# Changes to a minibinder against a FRIGIDA-like protein

The binder covers a mostly helical surface on its target, a FRIGIDA-like protein from rosids. Leucines, isoleucines and alanines form the nonpolar parts of this surface, and several glutamates lie among them. The starting binder has 63 residues and meets the target with two helices joined by a long loop.

Target sequence: MLNANRLRKMDTSVAIAELDKAKEHLNNSIRIAHNLLDKLMKQSGKMQNFGVPGETRKNGHEALVILLQSLDALGLLEITKKELQESKDEHAPVVEAENALLRCISAYKKFGSERPISYSREVKTEYLSCLKHLASLISDSSTERTQQSKGLKLQDIKEEIKRLEAEVSPLRKRRH

Starting binder: MDRRRFRDNIRKLLRIVERIVERSPRRVRRYSSDGDFDDVEEIPSPTRHLRPVVLALERLLKR

This is the structural model for those sequences.
Amino acid sequence: MLNANRLRKMDTSVAIAELDKAKEHLNNSIRIAHNLLDKLMKQSGKMQNFGVPGETRKNGHEALVILLQSLDALGLLEITKKELQESKDEHAPVVEAENALLRCISAYKKFGSERPISYSREVKTEYLSCLKHLASLISDSSTERTQQSKGLKLQDIKEEIKRLEAEVSPLRKRRH
Amino acid sequence: MDRRRFRDNIRKLLRIVERIVERSPRRVRRYSSDGDFDDVEEIPSPTRHLRPVVLALERLLKR
Repeated sequence: MLNANRLRKMDTSVAIAELDKAKEHLNNSIRIAHNLLDKLMKQSGKMQNFGVPGETRKNGHEALVILLQSLDALGLLEITKKELQESKDEHAPVVEAENALLRCISAYKKFGSERPISYSREVKTEYLSCLKHLASLISDSSTERTQQSKGLKLQDIKEEIKRLEAEVSPLRKRRH
Repeated sequence: MDRRRFRDNIRKLLRIVERIVERSPRRVRRYSSDGDFDDVEEIPSPTRHLRPVVLALERLLKR
């Protein structure tokens, strides 16, 4: 019996179950990458040691990119769950999506905001993706008042996005 | 829920996770400070947990 066009109540339940399984795996990836970053910082000292022996820097950069990508994916996963459940007017999935994206911002600030890793185009690209998803989430009318009470300003996020887009996409004709 | 919007979100997720999985393990840690330590220690790759995610997202797109 094929019910492919019947993606309503029954398929919503199945979709949420699959997304929850995927969430468990994303959380495992996040945990491993974060733990590796913590280990590398402890072994190498603070941020300046991300720039010592090429192997340590490469491993820290890789772990950070994976961490940011996984948190961004987790945020998008929770946004998808929220949209599957909107018939209930519950805000729990909105909170989980916001939390994942804020964790992504926090990881960037903790591990990726200092030289030399802060110059990485890959790191900036993933941070930018996270900011865009957060801006989209906040732009929903249902979350506007909550964003103001938490001190998050959509305008500030939009300004950061614009700044980062200029940094990530430098290819402009310069003549010469 | 709009089925097209759901599928678009699943495709976005799939693209992100596939990029993570394709970051072939550079070996997050490959040396052995004690010589024997890393030969036995399997350095857990953050990406190995993500193949099941790819499969789950692909299953959702088939529905």

All structures and outcomes here are computed by a structure prediction model rather than measured, so real binding may differ. Each mutant is built on the best design so far, called the parent, and compared with it. Changes are always to the binder, and they carry forward only when a mutant becomes the parent.

## Mutant 1

With p.Met1His and p.Arg23Tyr, predicted affinity decreases. At the binder's N terminus, Met1 rests against target Glu83 and Leu84, whereas histidine finds no stable partner. In helix 1, Arg23 forms salt bridges with target Glu62 and Glu122. Tyrosine lies against target Glu62 and Ile66 but cannot pair charges. Either loss could contribute.

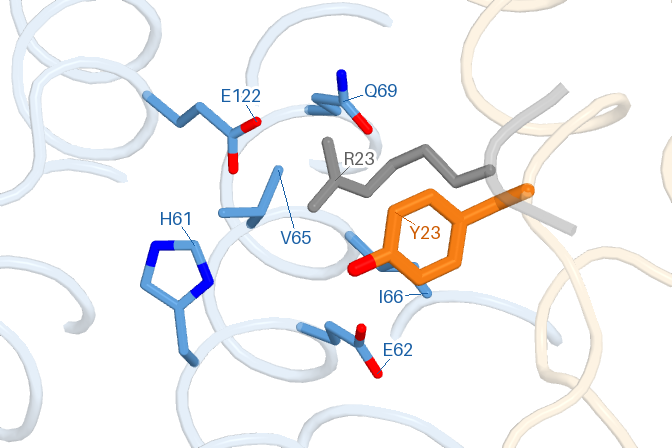
The p.Arg23Tyr change is shown near target Glu62, Ile66 and Glu122, with the old side chain gray, the new one orange and target residues blue. Here and below, any dashes link polar atoms that lie close in one sampled model; the discussion ignores those that don't recur across predictions.

## Mutant 2

Combining p.Arg23Ser with p.Arg59Glu lowers predicted affinity sharply. Binder Ser23 trades two salt bridges for a hydrogen bond to target Gln69. In helix 2, the charge reversal at position 59 removes a bridge to target Glu18, and the binder shifts position. Losing positive charge at two acidic sites is a plausible cause.

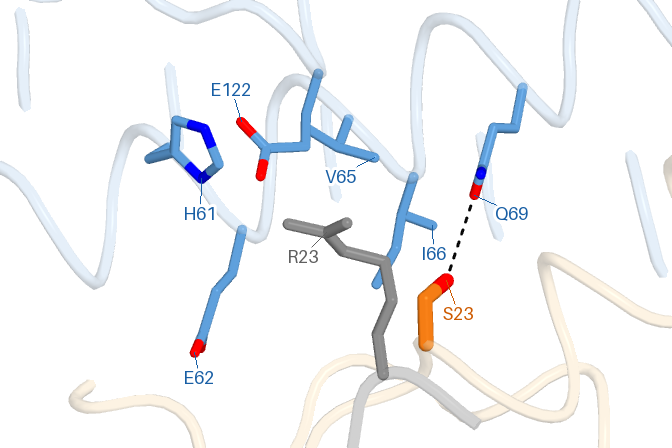
Target Glu62, Gln69 and Glu122 are drawn around p.Arg23Ser.

## Mutant 3

The mutant carrying p.Arg5Ser and p.Ala56Leu comes out far behind in the prediction. Early in helix 1, serine replaces the Arg5 salt bridge to target Glu83 with a hydrogen bond. In helix 2, Ala56 only grazes target Glu18, while leucine reaches target Lys21 and Ala22. That added packing either fails to compensate or is itself unfavorable.

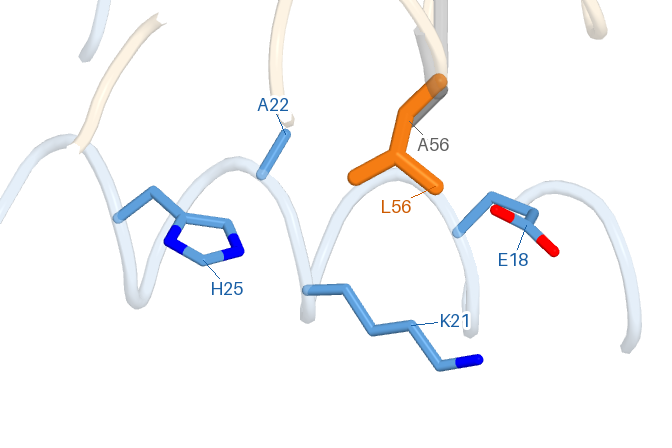
The p.Ala56Leu change appears with target Glu18, Lys21 and Ala22.

## Mutant 4

Introducing p.Ile20Thr and p.Leu50Asp causes a large decrease in predicted affinity. In the parent, Ile20 of helix 1 contacts target Ile66 and Gln69, and Leu50 of helix 2 contacts target Leu26 and Ser29. Both replacements instead hydrogen-bond to target His25. Placing a charged aspartate at a formerly nonpolar contact may be costly, although its effect is not isolated.

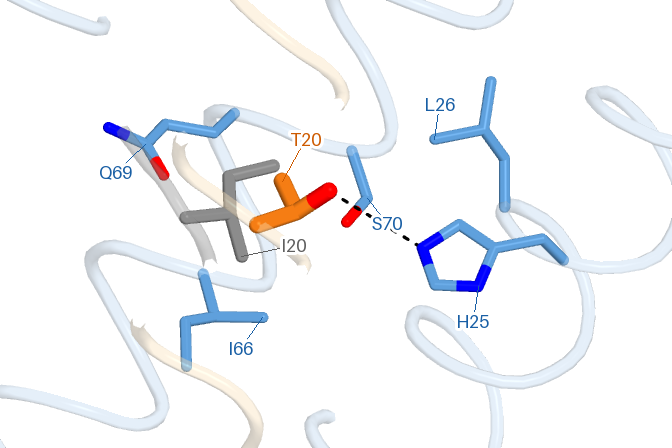
This view shows p.Ile20Thr with target His25, Ile66 and Gln69.

## Mutant 5

Together, p.Arg5Lys and p.Leu60Ala leave the design far behind its parent in the prediction. Lysine preserves the salt bridge to target Glu83. Near the end of helix 2, alanine hardly reaches target Ala15, Glu18 and Leu19, which Leu60 covers. An underfilled patch is a likely explanation, though binder Asn9 also loses its hydrogen bond to target Glu83.

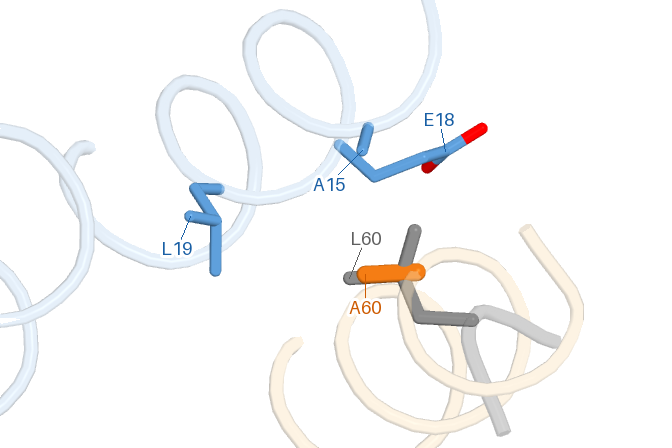
Target Ala15, Glu18 and Leu19 are shown beside p.Leu60Ala.

## Mutant 6

The changes p.Arg3Val and p.Val28His decrease predicted affinity. Binder Arg3 hydrogen-bonds to the backbone of target Ala4 and lies along target Asn5 and Leu7. The short, nonpolar valine keeps only the last contact. In the binder's loop, Val28 brushes target Leu36 and Asn59, and histidine makes no lasting contact, so position 3 seems the likelier cause.

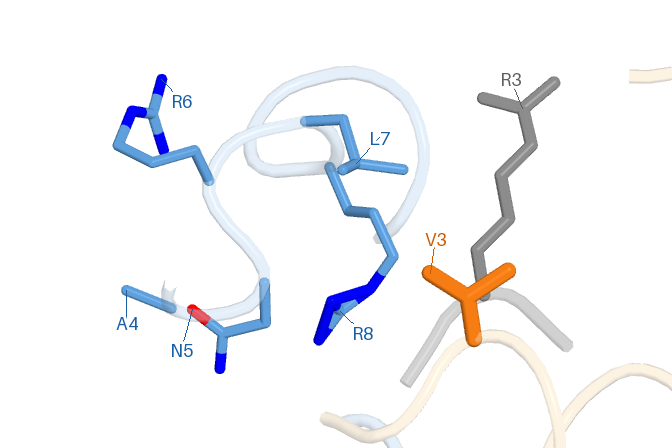
The p.Arg3Val change is drawn with target Ala4, Asn5 and Leu7.

## Mutant 7

When p.Met1Gln accompanies p.Arg23Phe, predicted affinity falls steeply. The binder can no longer be placed with confidence, so its new contacts are unknown. Phenylalanine cannot reproduce the salt bridges to target Glu62 and Glu122, and glutamine may suit target Leu84 less well than methionine does.

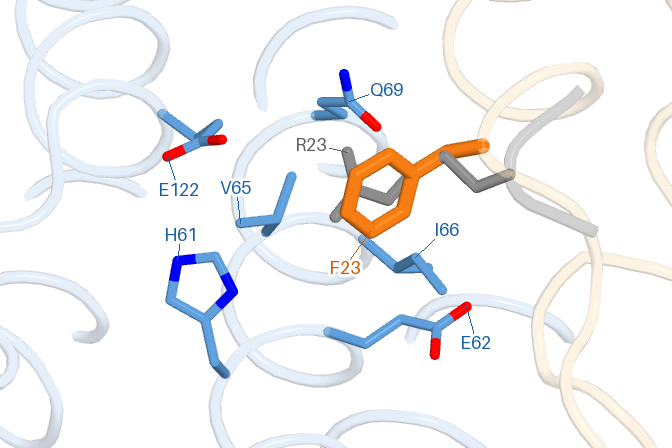
The site of p.Arg23Phe is shown with target Glu62, Val65 and Glu122.

## Mutant 8

Pairing p.Asn9Gly with p.Pro52Lys puts the mutant far behind in the prediction. Binder Asn9 touches target Thr80 and hydrogen-bonds to target Glu83. Glycine gives up nearly all of this and may also loosen helix 1. In helix 2, lysine retains proline's contact with target His25. The binder moves, and its Arg23 loses the bridge to target Glu62.

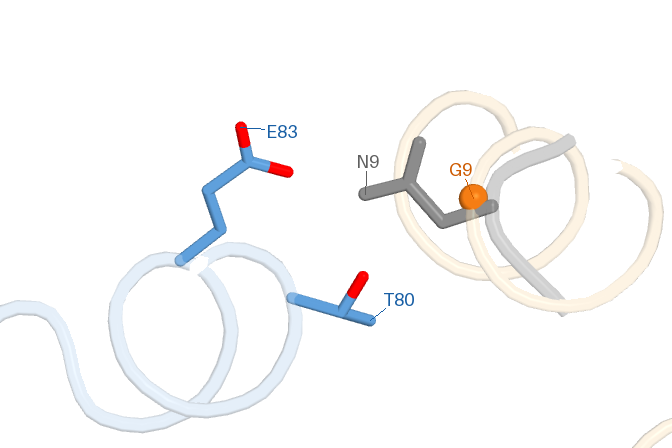
Target Thr80 and Glu83 appear beside p.Asn9Gly.

## Mutant 9

For p.Arg23Ile with p.Leu60Thr, the decrease in predicted affinity is large. No reliable bound arrangement emerges. Judging from the parent, isoleucine removes the charge facing target Glu62 and Glu122, while threonine offers less nonpolar surface to target Ala15 and Leu19. Both binder helices may therefore lose an anchor.

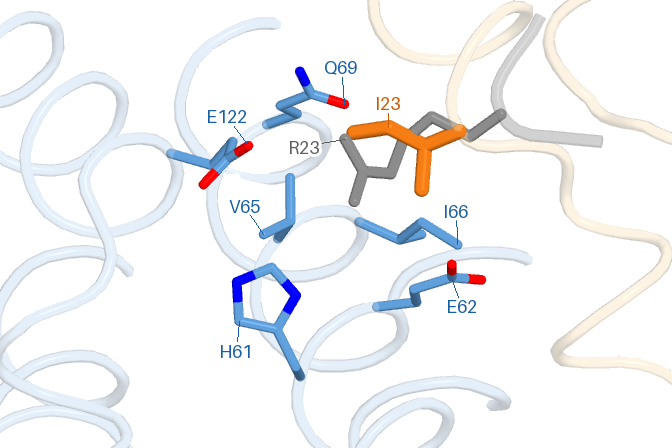
This close-up shows p.Arg23Ile with target Glu62, Val65 and Glu122.

## Mutant 10

With p.Arg3Ile and p.Arg23Ser, the design trails by a wide margin in the prediction. Neither new side chain holds a contact, so helix 1 loses attachments at both ends, to target Asn5 and Leu7 and to target Glu62 and Glu122. Binder Arg30 also approaches target Lys39, possibly adding repulsion.

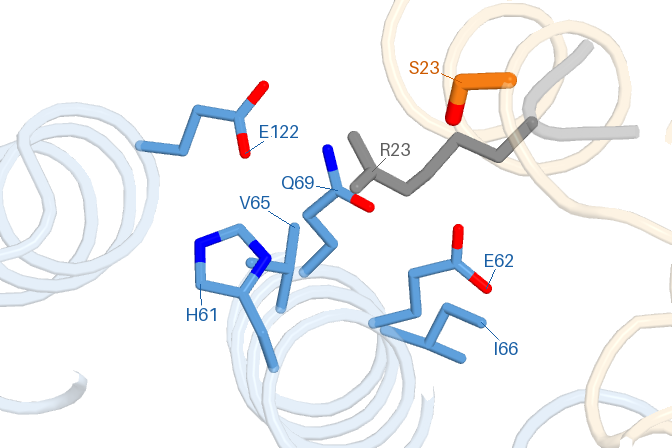
The p.Arg23Ser change appears with target Glu62, Val65 and Glu122.

## Mutant 11

The p.Arg29Tyr and p.Leu60Phe mutant comes out behind in the prediction. Binder loop position 29 only skims target Asn59 with either residue. Phenylalanine covers target Ala15, Glu18 and Leu19 as leucine does, but binder Phe6 loses target Leu7 and Ala15. The larger ring may crowd a patch that the two binder helices share.

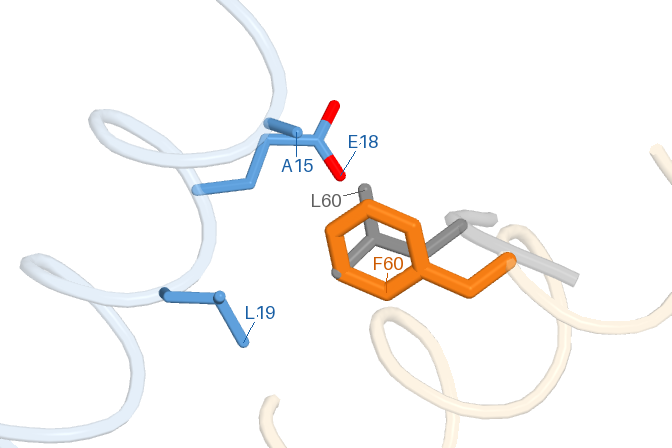
Target Ala15, Glu18 and Leu19 are drawn around p.Leu60Phe.

## Mutant 12

Combining p.Phe6Met with p.Leu60Phe greatly decreases predicted affinity. The binder's placement becomes uncertain. In the parent, Phe6 spans target Leu7, Ala15, Thr80 and Leu84, a space that flexible methionine may fill poorly. The drop exceeds that of mutant 11, which shares p.Leu60Phe, suggesting that the ring at position 6 matters.

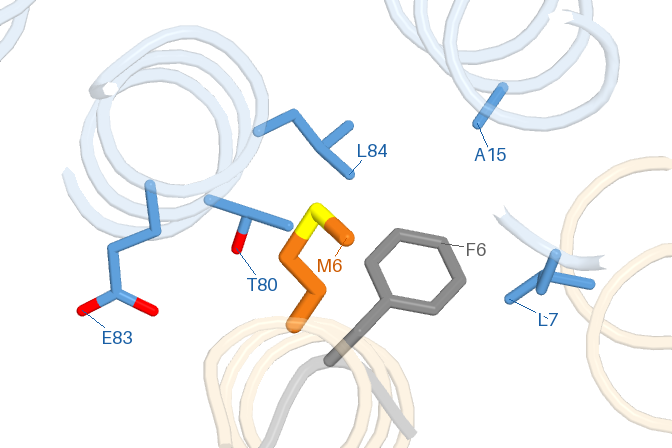
The p.Phe6Met mutant is overlaid on the parent's pose near target Leu7, Ala15, Thr80 and Leu84.

## Mutant 13

With p.Lys12Ala and p.Pro46Ile, predicted affinity increases, and this mutant becomes the parent. In helix 1, alanine largely gives up lysine's contact with target Leu76. Early in helix 2, isoleucine keeps proline's contacts with target Ile32, Ala33 and Ile66, and packs against target Ser29 in place of a backbone hydrogen bond.

Nearby, binder Glu42 gains contacts with target Ile32 and Leu36 and a salt bridge to target Lys39. Isoleucine may suit this nonpolar patch, and removing proline may steady the helix, but neither change is tested alone.

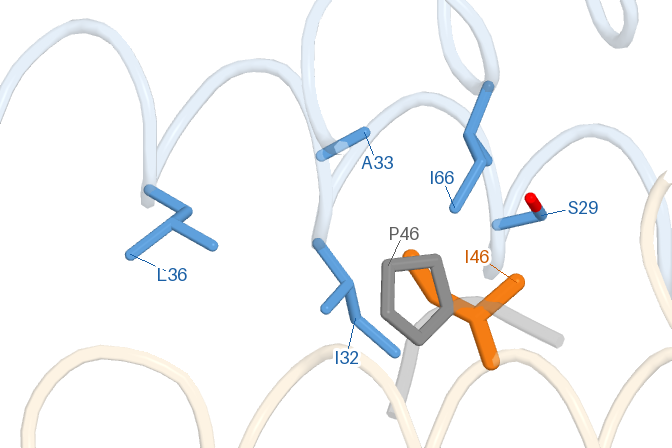
The p.Pro46Ile change is shown among target Ser29, Ile32, Ala33 and Ile66.

## Mutant 14

Adding p.Ile20Ala and p.Ser33Glu brings the design out ahead in the prediction, so both changes carry forward. Binder Ala20 keeps target Gln69 but releases target Ile66, and loop position 33 has no stable partner before or after. Helix 2 adjusts, with Val53 replacing Leu50 against target Leu26. A smaller residue at position 20 may let the helices settle differently, but the contacts do not clearly explain the gain.

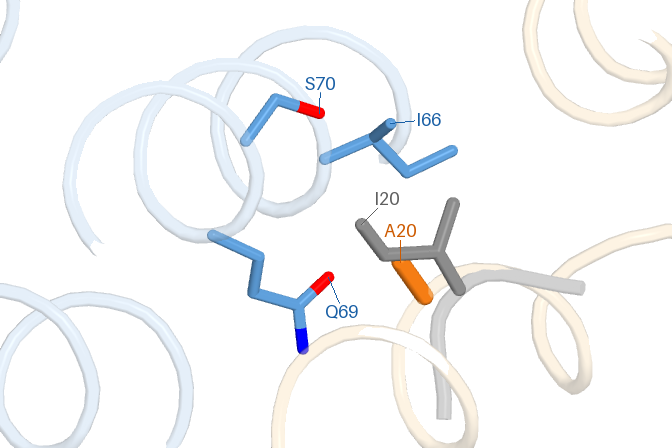
Target Ile66, Gln69 and Ser70 appear with p.Ile20Ala.

## Mutant 15

The pair p.His49Glu and p.Val53Gln produces a large fall in predicted affinity. In the parent's helix 2, His49 lies against target Asn28, Ser29 and Ile32, and Val53 against target Ala22, His25 and Leu26. Glutamate instead hydrogen-bonds to target His25, while glutamine meets target Glu18, Lys21 and Ala22. The binder slides, perhaps because these polar replacements fit the original sites poorly.

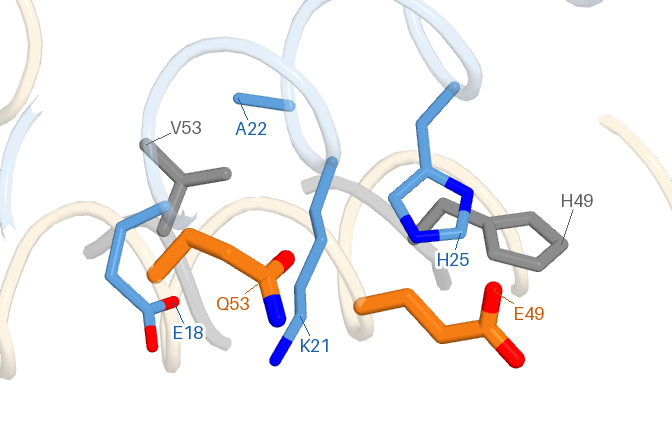
With the parent overlaid on the new pose, p.Val53Gln and p.His49Glu are shown near target Glu18, Lys21, Ala22 and His25.

## Mutant 16

After p.Asp8Arg and p.Arg26Lys, predicted affinity is essentially unchanged, and the parent is retained. Neither position 8 in helix 1 nor position 26 in the binder's loop engages the target consistently, before or after. This probably explains why even a charge reversal is tolerated.

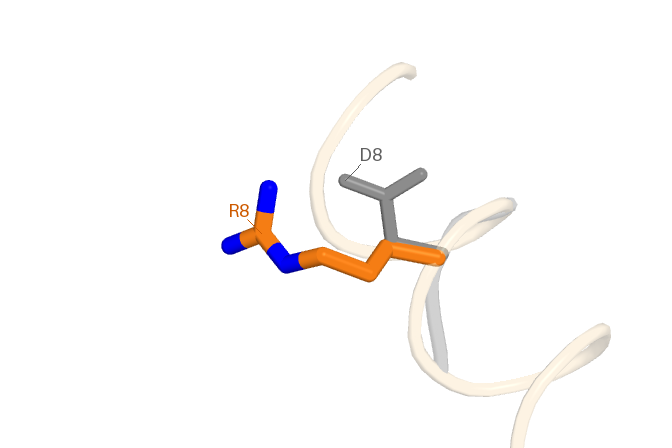
The p.Asp8Arg change is shown with no target residue near enough to draw.

## Mutant 17

The mutant with p.Ile43Phe and p.Pro44Arg comes out about level in the prediction and is not adopted. At the start of helix 2, phenylalanine keeps isoleucine's contacts with target Asn59, Glu62 and Ala63 and adds target Leu36 and Ile66. Position 44 remains unengaged. Losses elsewhere, including binder Val53 against target Leu26, may offset the extra packing.

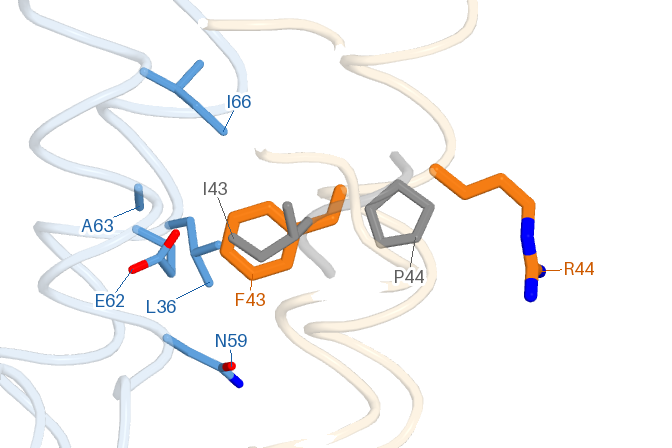
Both p.Ile43Phe and p.Pro44Arg are drawn with target Leu36, Asn59, Glu62, Ala63 and Ile66.

## Mutant 18

Introducing p.Leu50Phe and p.Val53Ile decreases predicted affinity. Binder position 50 switches from target Ser29 to target Ile66, while isoleucine keeps valine's partners, target Ala22, His25 and Leu26. In helix 1, Ala20 loses target Gln69 and Arg23 loses target Ile66. Extra bulk on helix 2 may disturb how its neighbor sits.

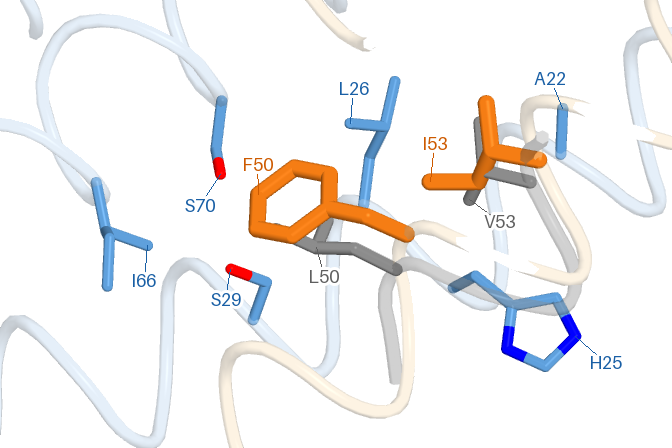
Target Ala22, His25, Leu26, Ser29 and Ile66 accompany p.Val53Ile and p.Leu50Phe.

## Mutant 19

With p.Ile10Tyr and p.Arg19Tyr, both in helix 1, the mutant falls far behind in the prediction. Its complex is too uncertain to interpret. In the parent, Ile10 lies just within reach of target Leu19 and Thr80, and Arg19 bridges to target Glu126. Crowding at the first site or lost charge pairing at the second could be responsible.

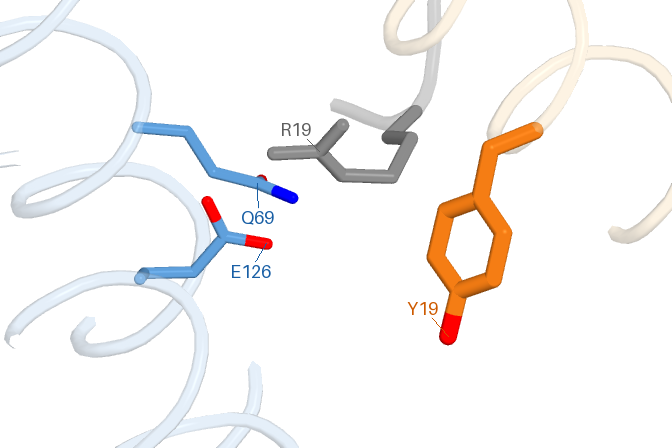
The p.Arg19Tyr mutant is overlaid on the parent's pose beside target Gln69 and Glu126.

## What the predictions favor

The best design is mutant 14, which carries p.Lys12Ala, p.Ile20Ala, p.Ser33Glu and p.Pro46Ile. Its predicted affinity is far above that of the starting binder, and its interface is modelled with confidence.

Final binder: MDRRRFRDNIRALLRIVERAVERSPRRVRRYSEDGDFDDVEEIPSITRHLRPVVLALERLLKR

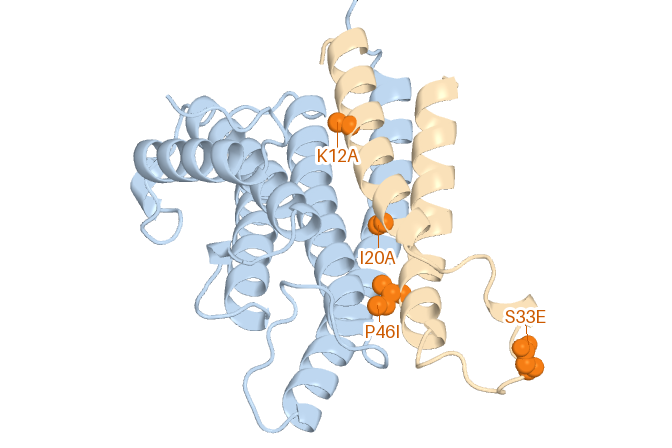
The whole final complex shows the target in pale blue, the binder in pale orange and side chains that differ from the start as orange spheres.

The predictions favor two helices with closely fitted nonpolar side chains. On helix 1, aromatic Phe6 reaches target Leu7 and Leu84, while Leu13 and Ile16 cover the area around target Ala73. On helix 2, aliphatic residues suit position 46 against target Ile32 and Ala33, position 53 against target Ala22 and Leu26, and position 60 against target Ala15 and Leu19. Alanine suffices at binder positions 12 and 20.

They also favor positive charge opposite the target's glutamates. Binder Arg5, Arg19, Arg23 and Arg59 pair with target Glu83, Glu126, Glu62 and Glu18, respectively. Binder Asn9 adds hydrogen bonds, and the acidic Asp39 and Glu42 meet target Arg57 and Lys39.

Because every mutant carries two changes, preferences at single positions remain inferences. The predictions argue against replacing binder Arg23, resizing Leu60, or making positions 50 and 53 polar or bulkier. Added contacts alone do not ensure higher predicted affinity, particularly when existing packing or salt bridges are lost.